User: The starting design is a nanobody against a gamma-butyrobetaine hydroxylase-like N-terminal domain-containing protein from Acinetobacter.

Target: MQVKPSDIQFDTEHNLIHFVWENEKTVTLSHDQLRQSCPCAFCRYNKIKKLPVTLVEHVHVVELNSQGYGAQICFSDGHDKGIFPWIYIKNMS

Starting binder: QVQLVESGGGLVQPGGSLRLSCAASGRDFSKEDFNWVRQPPGKGLEWVSGIKDNGSRRVYADSVEGRFTIIRDNDKKMVYLQMTSLKTEDTAVYYCAKDGFYYDPDGVYVDSEGQGTQVTVSS

Predicted complex (target, then binder):
Amino acid sequence: MQVKPSDIQFDTEHNLIHFVWENEKTVTLSHDQLRQSCPCAFCRYNKIKKLPVTLVEHVHVVELNSQGYGAQICFSDGHDKGIFPWIYIKNMS
Amino acid sequence: QVQLVESGGGLVQPGGSLRLSCAASGRDFSKEDFNWVRQPPGKGLEWVSGIKDNGSRRVYADSVEGRFTIIRDNDKKMVYLQMTSLKTEDTAVYYCAKDGFYYDPDGVYVDSEGQGTQVTVSS
């Protein structure tokens, strides 16, 4: 099982999210970075196949549901099937 | 909290066919994407196929495209994998999984606790 961050901070002033691992590092990501990196099967498939995609600008996270191995992150464009494992987020910097 | 029960595996010869079944329990089945993943002997999980919650899009790994068909029946809360033209390389334990997953060279992370179903393709 991947270790959950000790804190998840929404920085609304700068539109950033800070994922904090105590005694290690903080991974700071924008909402767009998270959306571009959604690991759901269909987003993954599109990236692997290099399919044309419509960029969704100014997307923001509307919901983040912590779970055992990661977080379900839901976006303002209706994209809500991505579960981001904690190790995946930790390696996104 | 969805429980997934895989079945339909077995021993088949190369060129044979099998249909795997995934029975889901829990609410809101029709709002979930589903996937098949497999674990070949001595290897990590690999993604096989995915289907959208409404069935509007089906996607397949290159290694199975043209041979496997993913199907869902929302009324019965079932997902199927119809496999044809089976090869020895298709030997694996097959799992179904709901929602998205993380895939990279080091493995696949899925939201499933099923036992899987063994498919063995051997002459």

How does it sit on the target?

Reply: All structures and binding effects here are predictions, and nothing is measured. Numbering runs sequentially along each chain, without an antibody scheme.

Binder Asp33, Trp47, Lys52, Arg57 and Val59 gather around Phe42 and Tyr45 on a target helix. Binder Asp53 and Asp62 form salt bridges with target Lys81 and Lys49, respectively. In the binder's long CDR3 loop, Tyr102 lies against target Pro39, Pro85 and Tyr88, Tyr103 meets target Arg44, and Tyr109 covers target Tyr69, Pro85 and Ile87. This design is the first baseline, the running best against which each round is compared.

User: What does the binder swap Phe101→Asp do?

Reply: It is predicted to diminish binding. Phe101 only grazes target Pro39 and Ala41, yet the aspartate variant cannot be placed reliably. The loop as it stands may leave the new charge without suitable partners. The baseline stays.

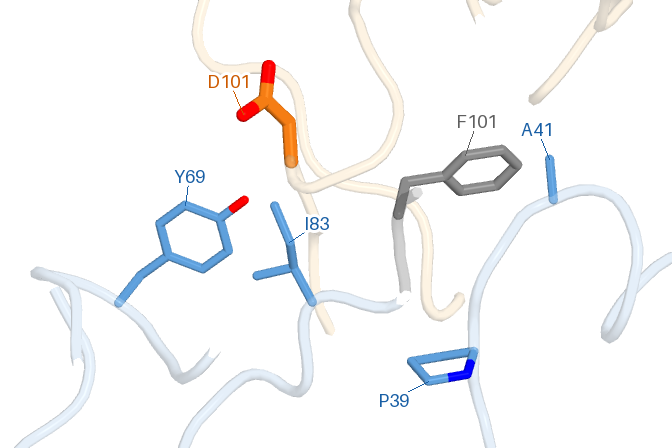
Phe101→Asp overlaid on the earlier pose, with the old side chain gray, the new one orange and target Pro39, Ala41, Tyr69 and Ile83 blue. In every panel, a dashed line is a polar contact in that particular model; the text follows the consensus of the predictions, so the two can differ.

User: What about Glu32→Trp?

Reply: Predicted binding is about the same. Glutamate makes only glancing contact with target Lys81, and the much larger tryptophan merely brushes target Gln72 and Lys81. The ring seems to find little to cover, and the swap is not kept.

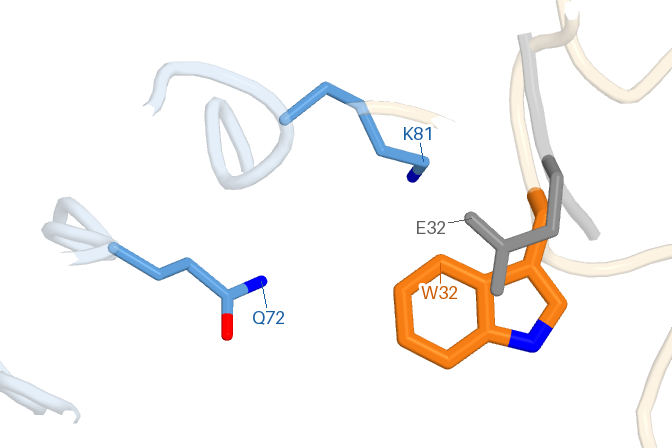
Glu32→Trp beside target Gln72 and Lys81.

User: And Asp111→Ile?

Reply: This is predicted to leave binding essentially unchanged. Isoleucine rests against target Tyr69, which aspartate hardly reaches, but that added nonpolar contact apparently counts for little. The baseline keeps Asp111.

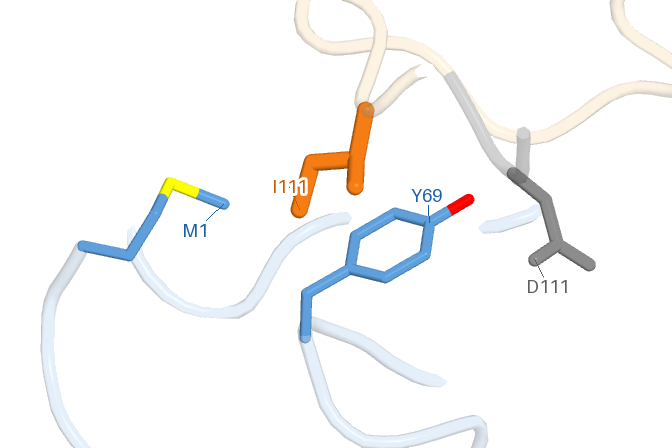
Asp111→Ile with target Met1 and Tyr69, the old binder overlaid on the new pose.

User: How does Tyr103→Gly fare?

Reply: It is predicted to boost binding and becomes the baseline. Tyrosine lies against target Arg44 and hydrogen-bonds to it through the backbone, while glycine gives up nearly all of that.

The gains come elsewhere. Binder Gly100 forms a backbone hydrogen bond with target Ile83, binder Phe101 settles onto target Pro39, and binder Glu32 makes a salt bridge with target Lys81. Meanwhile, binder Tyr102 loses its packing against target Pro39, Pro85 and Tyr88. Small, flexible glycine probably lets the loop rearrange into a better overall fit.

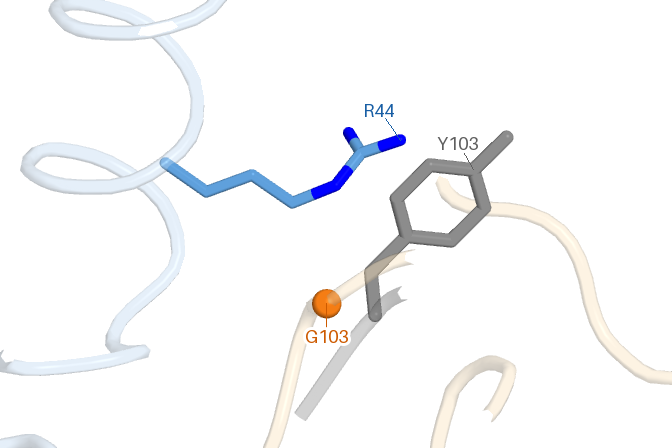
Tyr103→Gly next to target Arg44.

User: What happens with Arg57→Gln?

Reply: The variant is predicted to bind worse. Both side chains lean on target Phe42, but only arginine hydrogen-bonds to target Asn46. Glutamine can form such bonds too, so its shorter reach is a plausible cause. Arg57 stays.

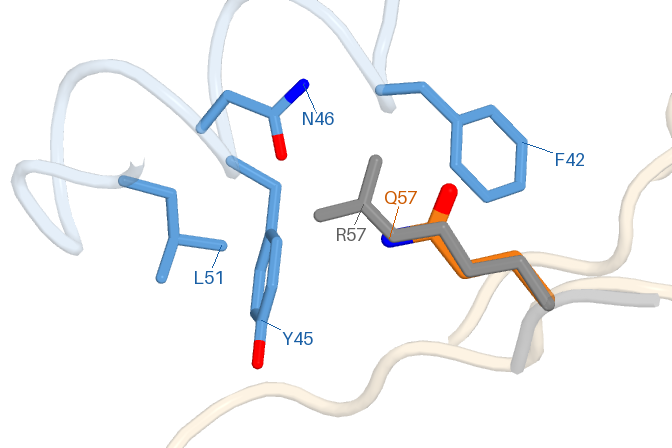
Arg57→Gln among target Phe42, Tyr45, Asn46 and Leu51.

User: What does Phe101→Asp do now that Gly103 is in place?

Reply: It is predicted to diminish binding sharply. In this baseline Phe101 nestles against target Pro39, Pro85 and Tyr88, and with aspartate no dependable pose emerges. With these loop neighbours, a small carboxylate apparently cannot make up for the lost ring packing. The swap is dropped.

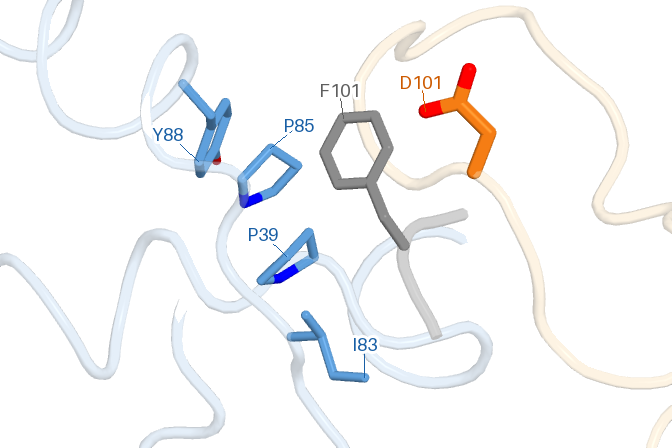
Phe101→Asp with target Pro39, Ile83, Pro85 and Tyr88.

User: And Gly100→Val + Phe101→Asp + Tyr102→Phe?

Reply: Together they are predicted to boost binding, and all three enter the baseline. Binder Asp101 sits against target Pro39, Tyr69 and Ile83, hydrogen-bonding to Tyr69 and the backbone of Ile83. Those donors plausibly offset the cost of taking a charge out of water.

At binder position 100, the backbone hydrogen bond moves from target Ile83 to Ala41. Binder Phe102 keeps tyrosine's backbone bond to target Pro39 and its contact with Ala41, leaves Cys40, and lies against Arg44 instead of hydrogen-bonding to it. Binder Glu32 and Asp99 lose their hold on target Lys81.

Since Phe101→Asp alone is predicted to diminish binding, its value evidently depends on one or both neighbouring swaps. This round cannot divide the credit.

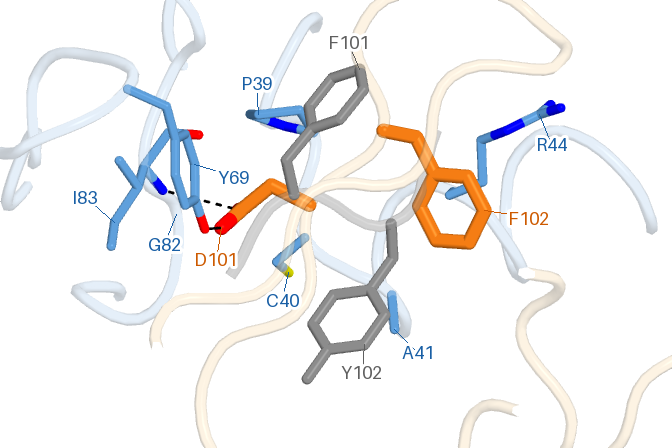
Phe101→Asp + Tyr102→Phe with target Pro39, Cys40, Ala41, Arg44, Tyr69, Gly82 and Ile83.

User: What comes of Asp111→Tyr?

Reply: This design is predicted to bind better and takes over as the baseline. Where aspartate only skims target Tyr69, tyrosine spreads across target Gly68, Tyr69 and Ile83. Isoleucine, in the earlier loop, rests on Tyr69 alone, so the ring's broader coverage may be what matters, though the changed loop could contribute.

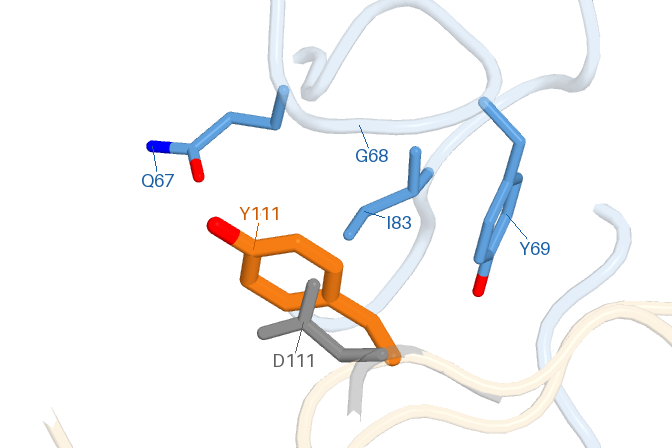
Asp111→Tyr near target Gln67, Gly68, Tyr69 and Ile83.

User: What about Phe102→Tyr?

Reply: Restoring tyrosine is predicted to diminish binding greatly. The backbone bond to target Pro39 and the contact with target Arg44 survive, but packing against target Ala41 goes. The added hydroxyl may be awkward in this loop arrangement, although so small a contact change hardly explains the size of the effect. This reversal shows that Phe102 matters in the current baseline, which keeps it.

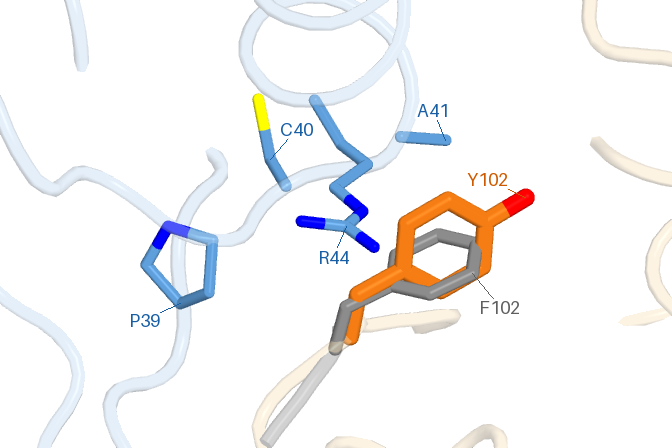
Phe102→Tyr beside target Pro39, Cys40, Ala41 and Arg44.

User: How about Tyr109→Glu?

Reply: The variant is predicted to bind far worse. Tyr109 lies on target Tyr69 and Pro85, hydrogen-bonds to target Gln2, and bonds through its backbone to Tyr69. Glutamate leaves the pose uncertain, probably because a flexible, charged side chain is a poor substitute against those rings. Tyr109 remains.

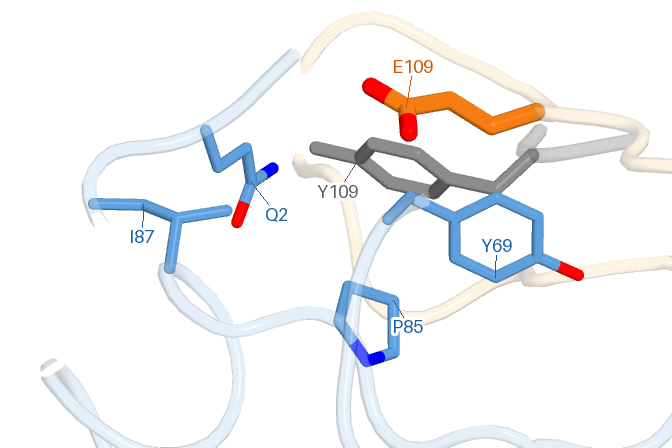
Tyr109→Glu overlaid on the earlier pose, with target Gln2, Tyr69, Pro85 and Ile87.

User: And Pro105→Asp?

Reply: The swap is predicted to boost binding and is carried forward. Neither residue holds a steady contact with the target. However, binder Asp104 gains a hydrogen bond to target Asn91, binder Asp106 a salt bridge with target Arg44, and binder Tyr111 a contact with target Gln67. Removing proline's backbone constraint may let these other residues reach their partners.

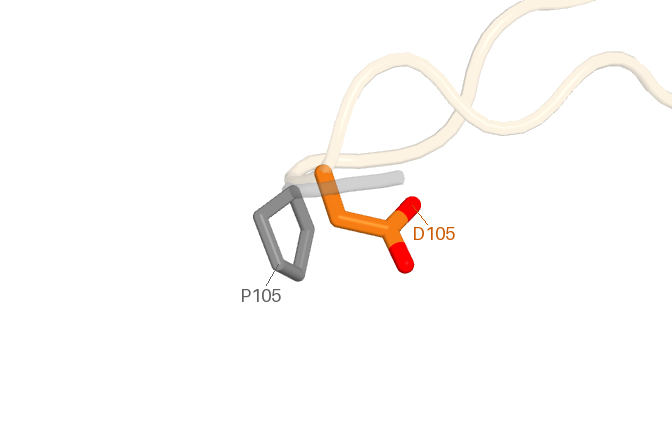
Pro105→Asp, with no target residue near enough to draw.

User: What does Asp106→Trp do?

Reply: It is predicted to diminish binding severely, so Asp106 stays. Aspartate pairs with the positive charge of target Arg44, whereas the tryptophan variant has no reliable placement. Losing the salt bridge is a likely cause, and the bulky ring may also disturb the loop.

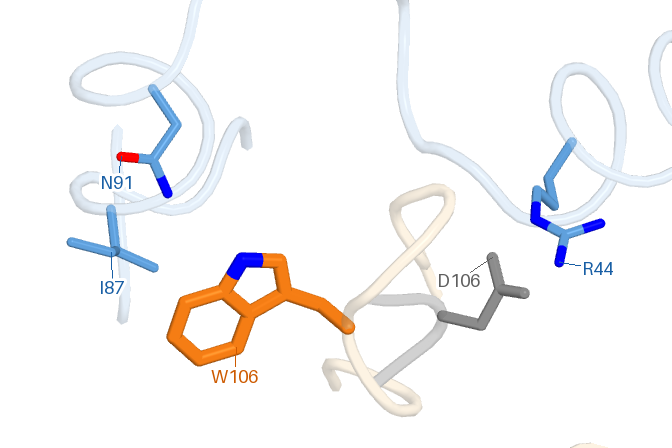
Asp106→Trp overlaid on the earlier pose, with target Arg44, Ile87 and Asn91.

User: How does Phe102→Glu fare?

Reply: This design is predicted to bind much worse. Phenylalanine fits against target Ala41 and Arg44 while its backbone bonds to target Pro39, and with glutamate the pose is unresolved. Although an acid could in principle pair with Arg44, this result and the tyrosine one suggest that the site prefers a nonpolar ring. Phe102 is retained.

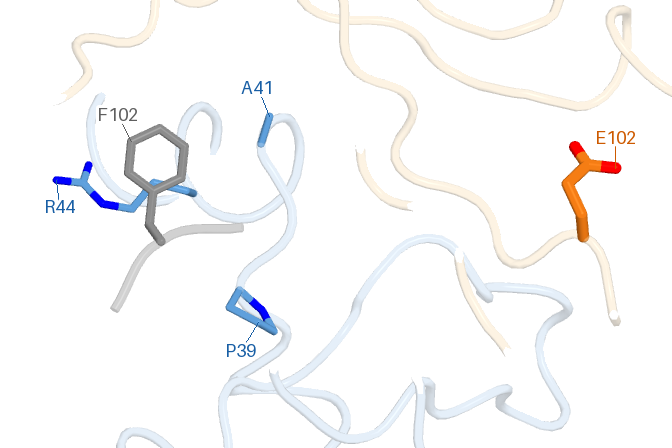
Phe102→Glu overlaid on the earlier pose, with target Pro39, Ala41 and Arg44.

User: What about Lys52→Trp?

Reply: Tryptophan here is predicted to diminish binding greatly. Lysine lies against target Phe42, presumably using its slender hydrocarbon stretch, while the variant finds no convincing fit. A rigid double ring may be too bulky for that space. The baseline is unchanged.

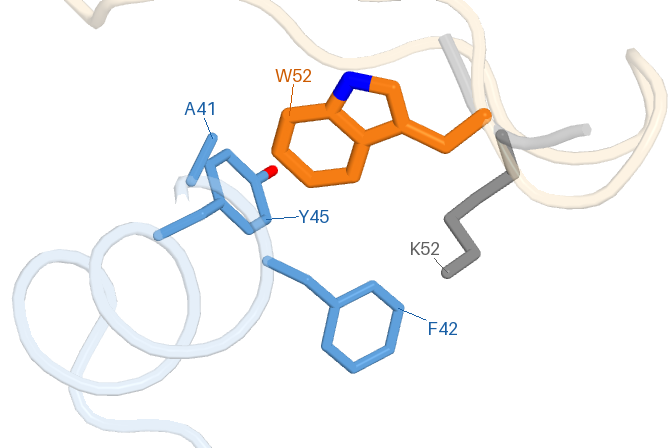
Lys52→Trp near target Ala41, Phe42 and Tyr45.

User: And Glu32→His?

Reply: The variant is predicted to bind about as well as the baseline. Either side chain just brushes target Lys81. Binder Asp53 gains a salt bridge with that lysine, without evident benefit. As with tryptophan, position 32 looks peripheral and tolerant, and Glu32 stays.

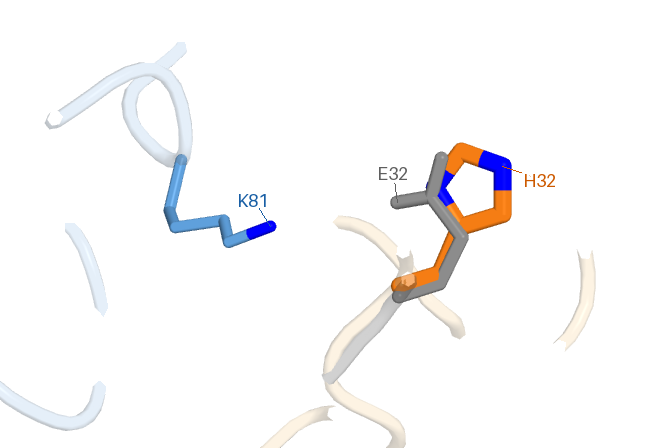
Glu32→His beside target Lys81.

User: What happens with Arg57→Phe + Asp101→Lys + Tyr109→Asn?

Reply: The combination is predicted to bind far worse, has no trustworthy pose, and is dropped. In the baseline, binder Asp101 accepts hydrogen bonds from target Tyr69 and the backbone of target Cys40 and Ile83, a role that lysine's positive side chain cannot fill. Phenylalanine cannot reproduce binder Arg57's hydrogen bond to target Asn46, and asparagine lacks the ring that binder Tyr109 lays on target Tyr69 and Pro85. Any of these could contribute, and the round does not separate them.

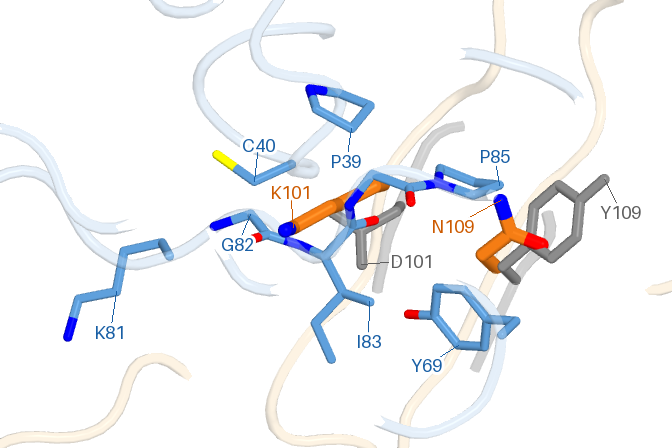
Asp101→Lys + Tyr109→Asn overlaid on the earlier pose, with target residues including Pro39, Cys40, Tyr69, Ile83 and Pro85.

User: How about Gly50→Trp?

Reply: This swap is predicted to diminish binding steeply. Glycine scarcely meets target Phe42, and with tryptophan the binder cannot be placed with confidence. The absence of a side chain may be what leaves room for the target helix, so light contact need not mean spare space. Gly50 is kept.

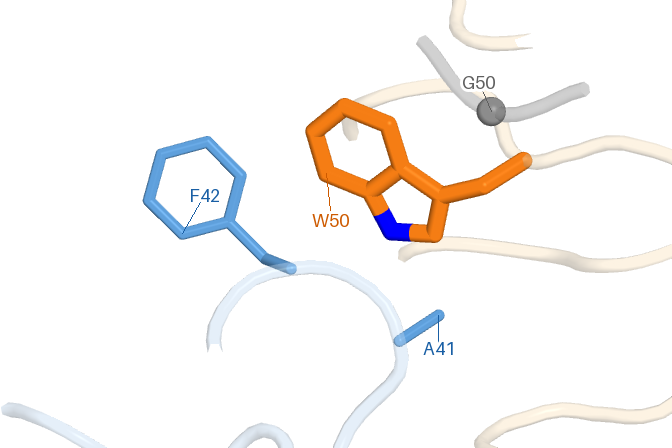
Gly50→Trp with target Ala41 and Phe42.

User: What does Asn35→Arg do?

Reply: The variant is predicted to bind much worse. Asparagine lightly touches target Ala41, while arginine yields no settled pose. A long, charged side chain may crowd this spot or be buried without a partner. Asn35 stays.

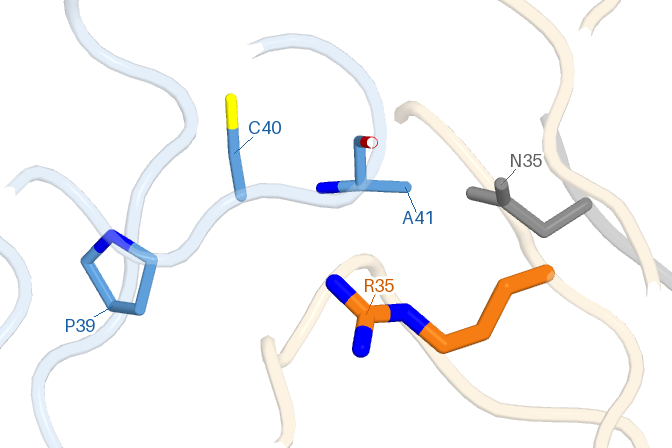
Asn35→Arg near target Pro39, Cys40 and Ala41.

User: Which design comes out best overall?

Reply: It carries Gly100→Val + Phe101→Asp + Tyr102→Phe + Tyr103→Gly + Pro105→Asp + Asp111→Tyr, all in CDR3. It is predicted to bind far better than the start, and its interface is modelled with confidence.

Final binder: QVQLVESGGGLVQPGGSLRLSCAASGRDFSKEDFNWVRQPPGKGLEWVSGIKDNGSRRVYADSVEGRFTIIRDNDKKMVYLQMTSLKTEDTAVYYCAKDVDFGDDDGVYVYSEGQGTQVTVSS

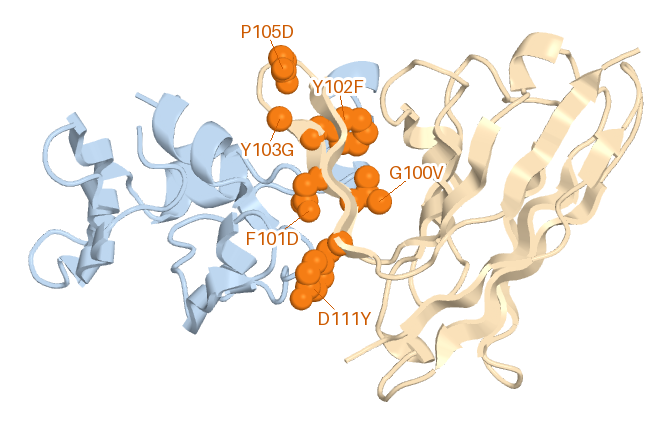
The whole final complex, with the target pale blue, the binder pale orange and side chains that differ from the start as orange spheres.

User: What does this target want from a binder?

Reply: The predictions favor a CDR3 that meets the target's exposed backbone. Binder Val100 and Phe102 make backbone hydrogen bonds with target Ala41 and Pro39, and a nonpolar ring suits position 102. Binder Asp101 engages target Tyr69 and the backbone of Cys40 and Ile83, but is favored only alongside the neighbouring swaps. Glycine at 103 and aspartate in place of proline at 105 seem to help by letting the loop settle.

Around that core, they favor tyrosines at binder 109 and 111 to cover the patch around target Tyr69, an acid at binder 106 for target Arg44, and a long hydrogen-bond donor at binder 57 for target Asn46. Binder Asp33, Trp47, Lys52 and Val59 cradle target Phe42 and Tyr45, and binder Asp62 pairs with target Lys49, though of these only Lys52 is probed by a swap.

The predictions argue against bulky replacements at binder 35, 50, 52 and 106, a hydroxyl or negative charge at 102 in the remodelled loop, and an acid at 109. Binder position 32 tolerates the swaps tried but offers no predicted gain.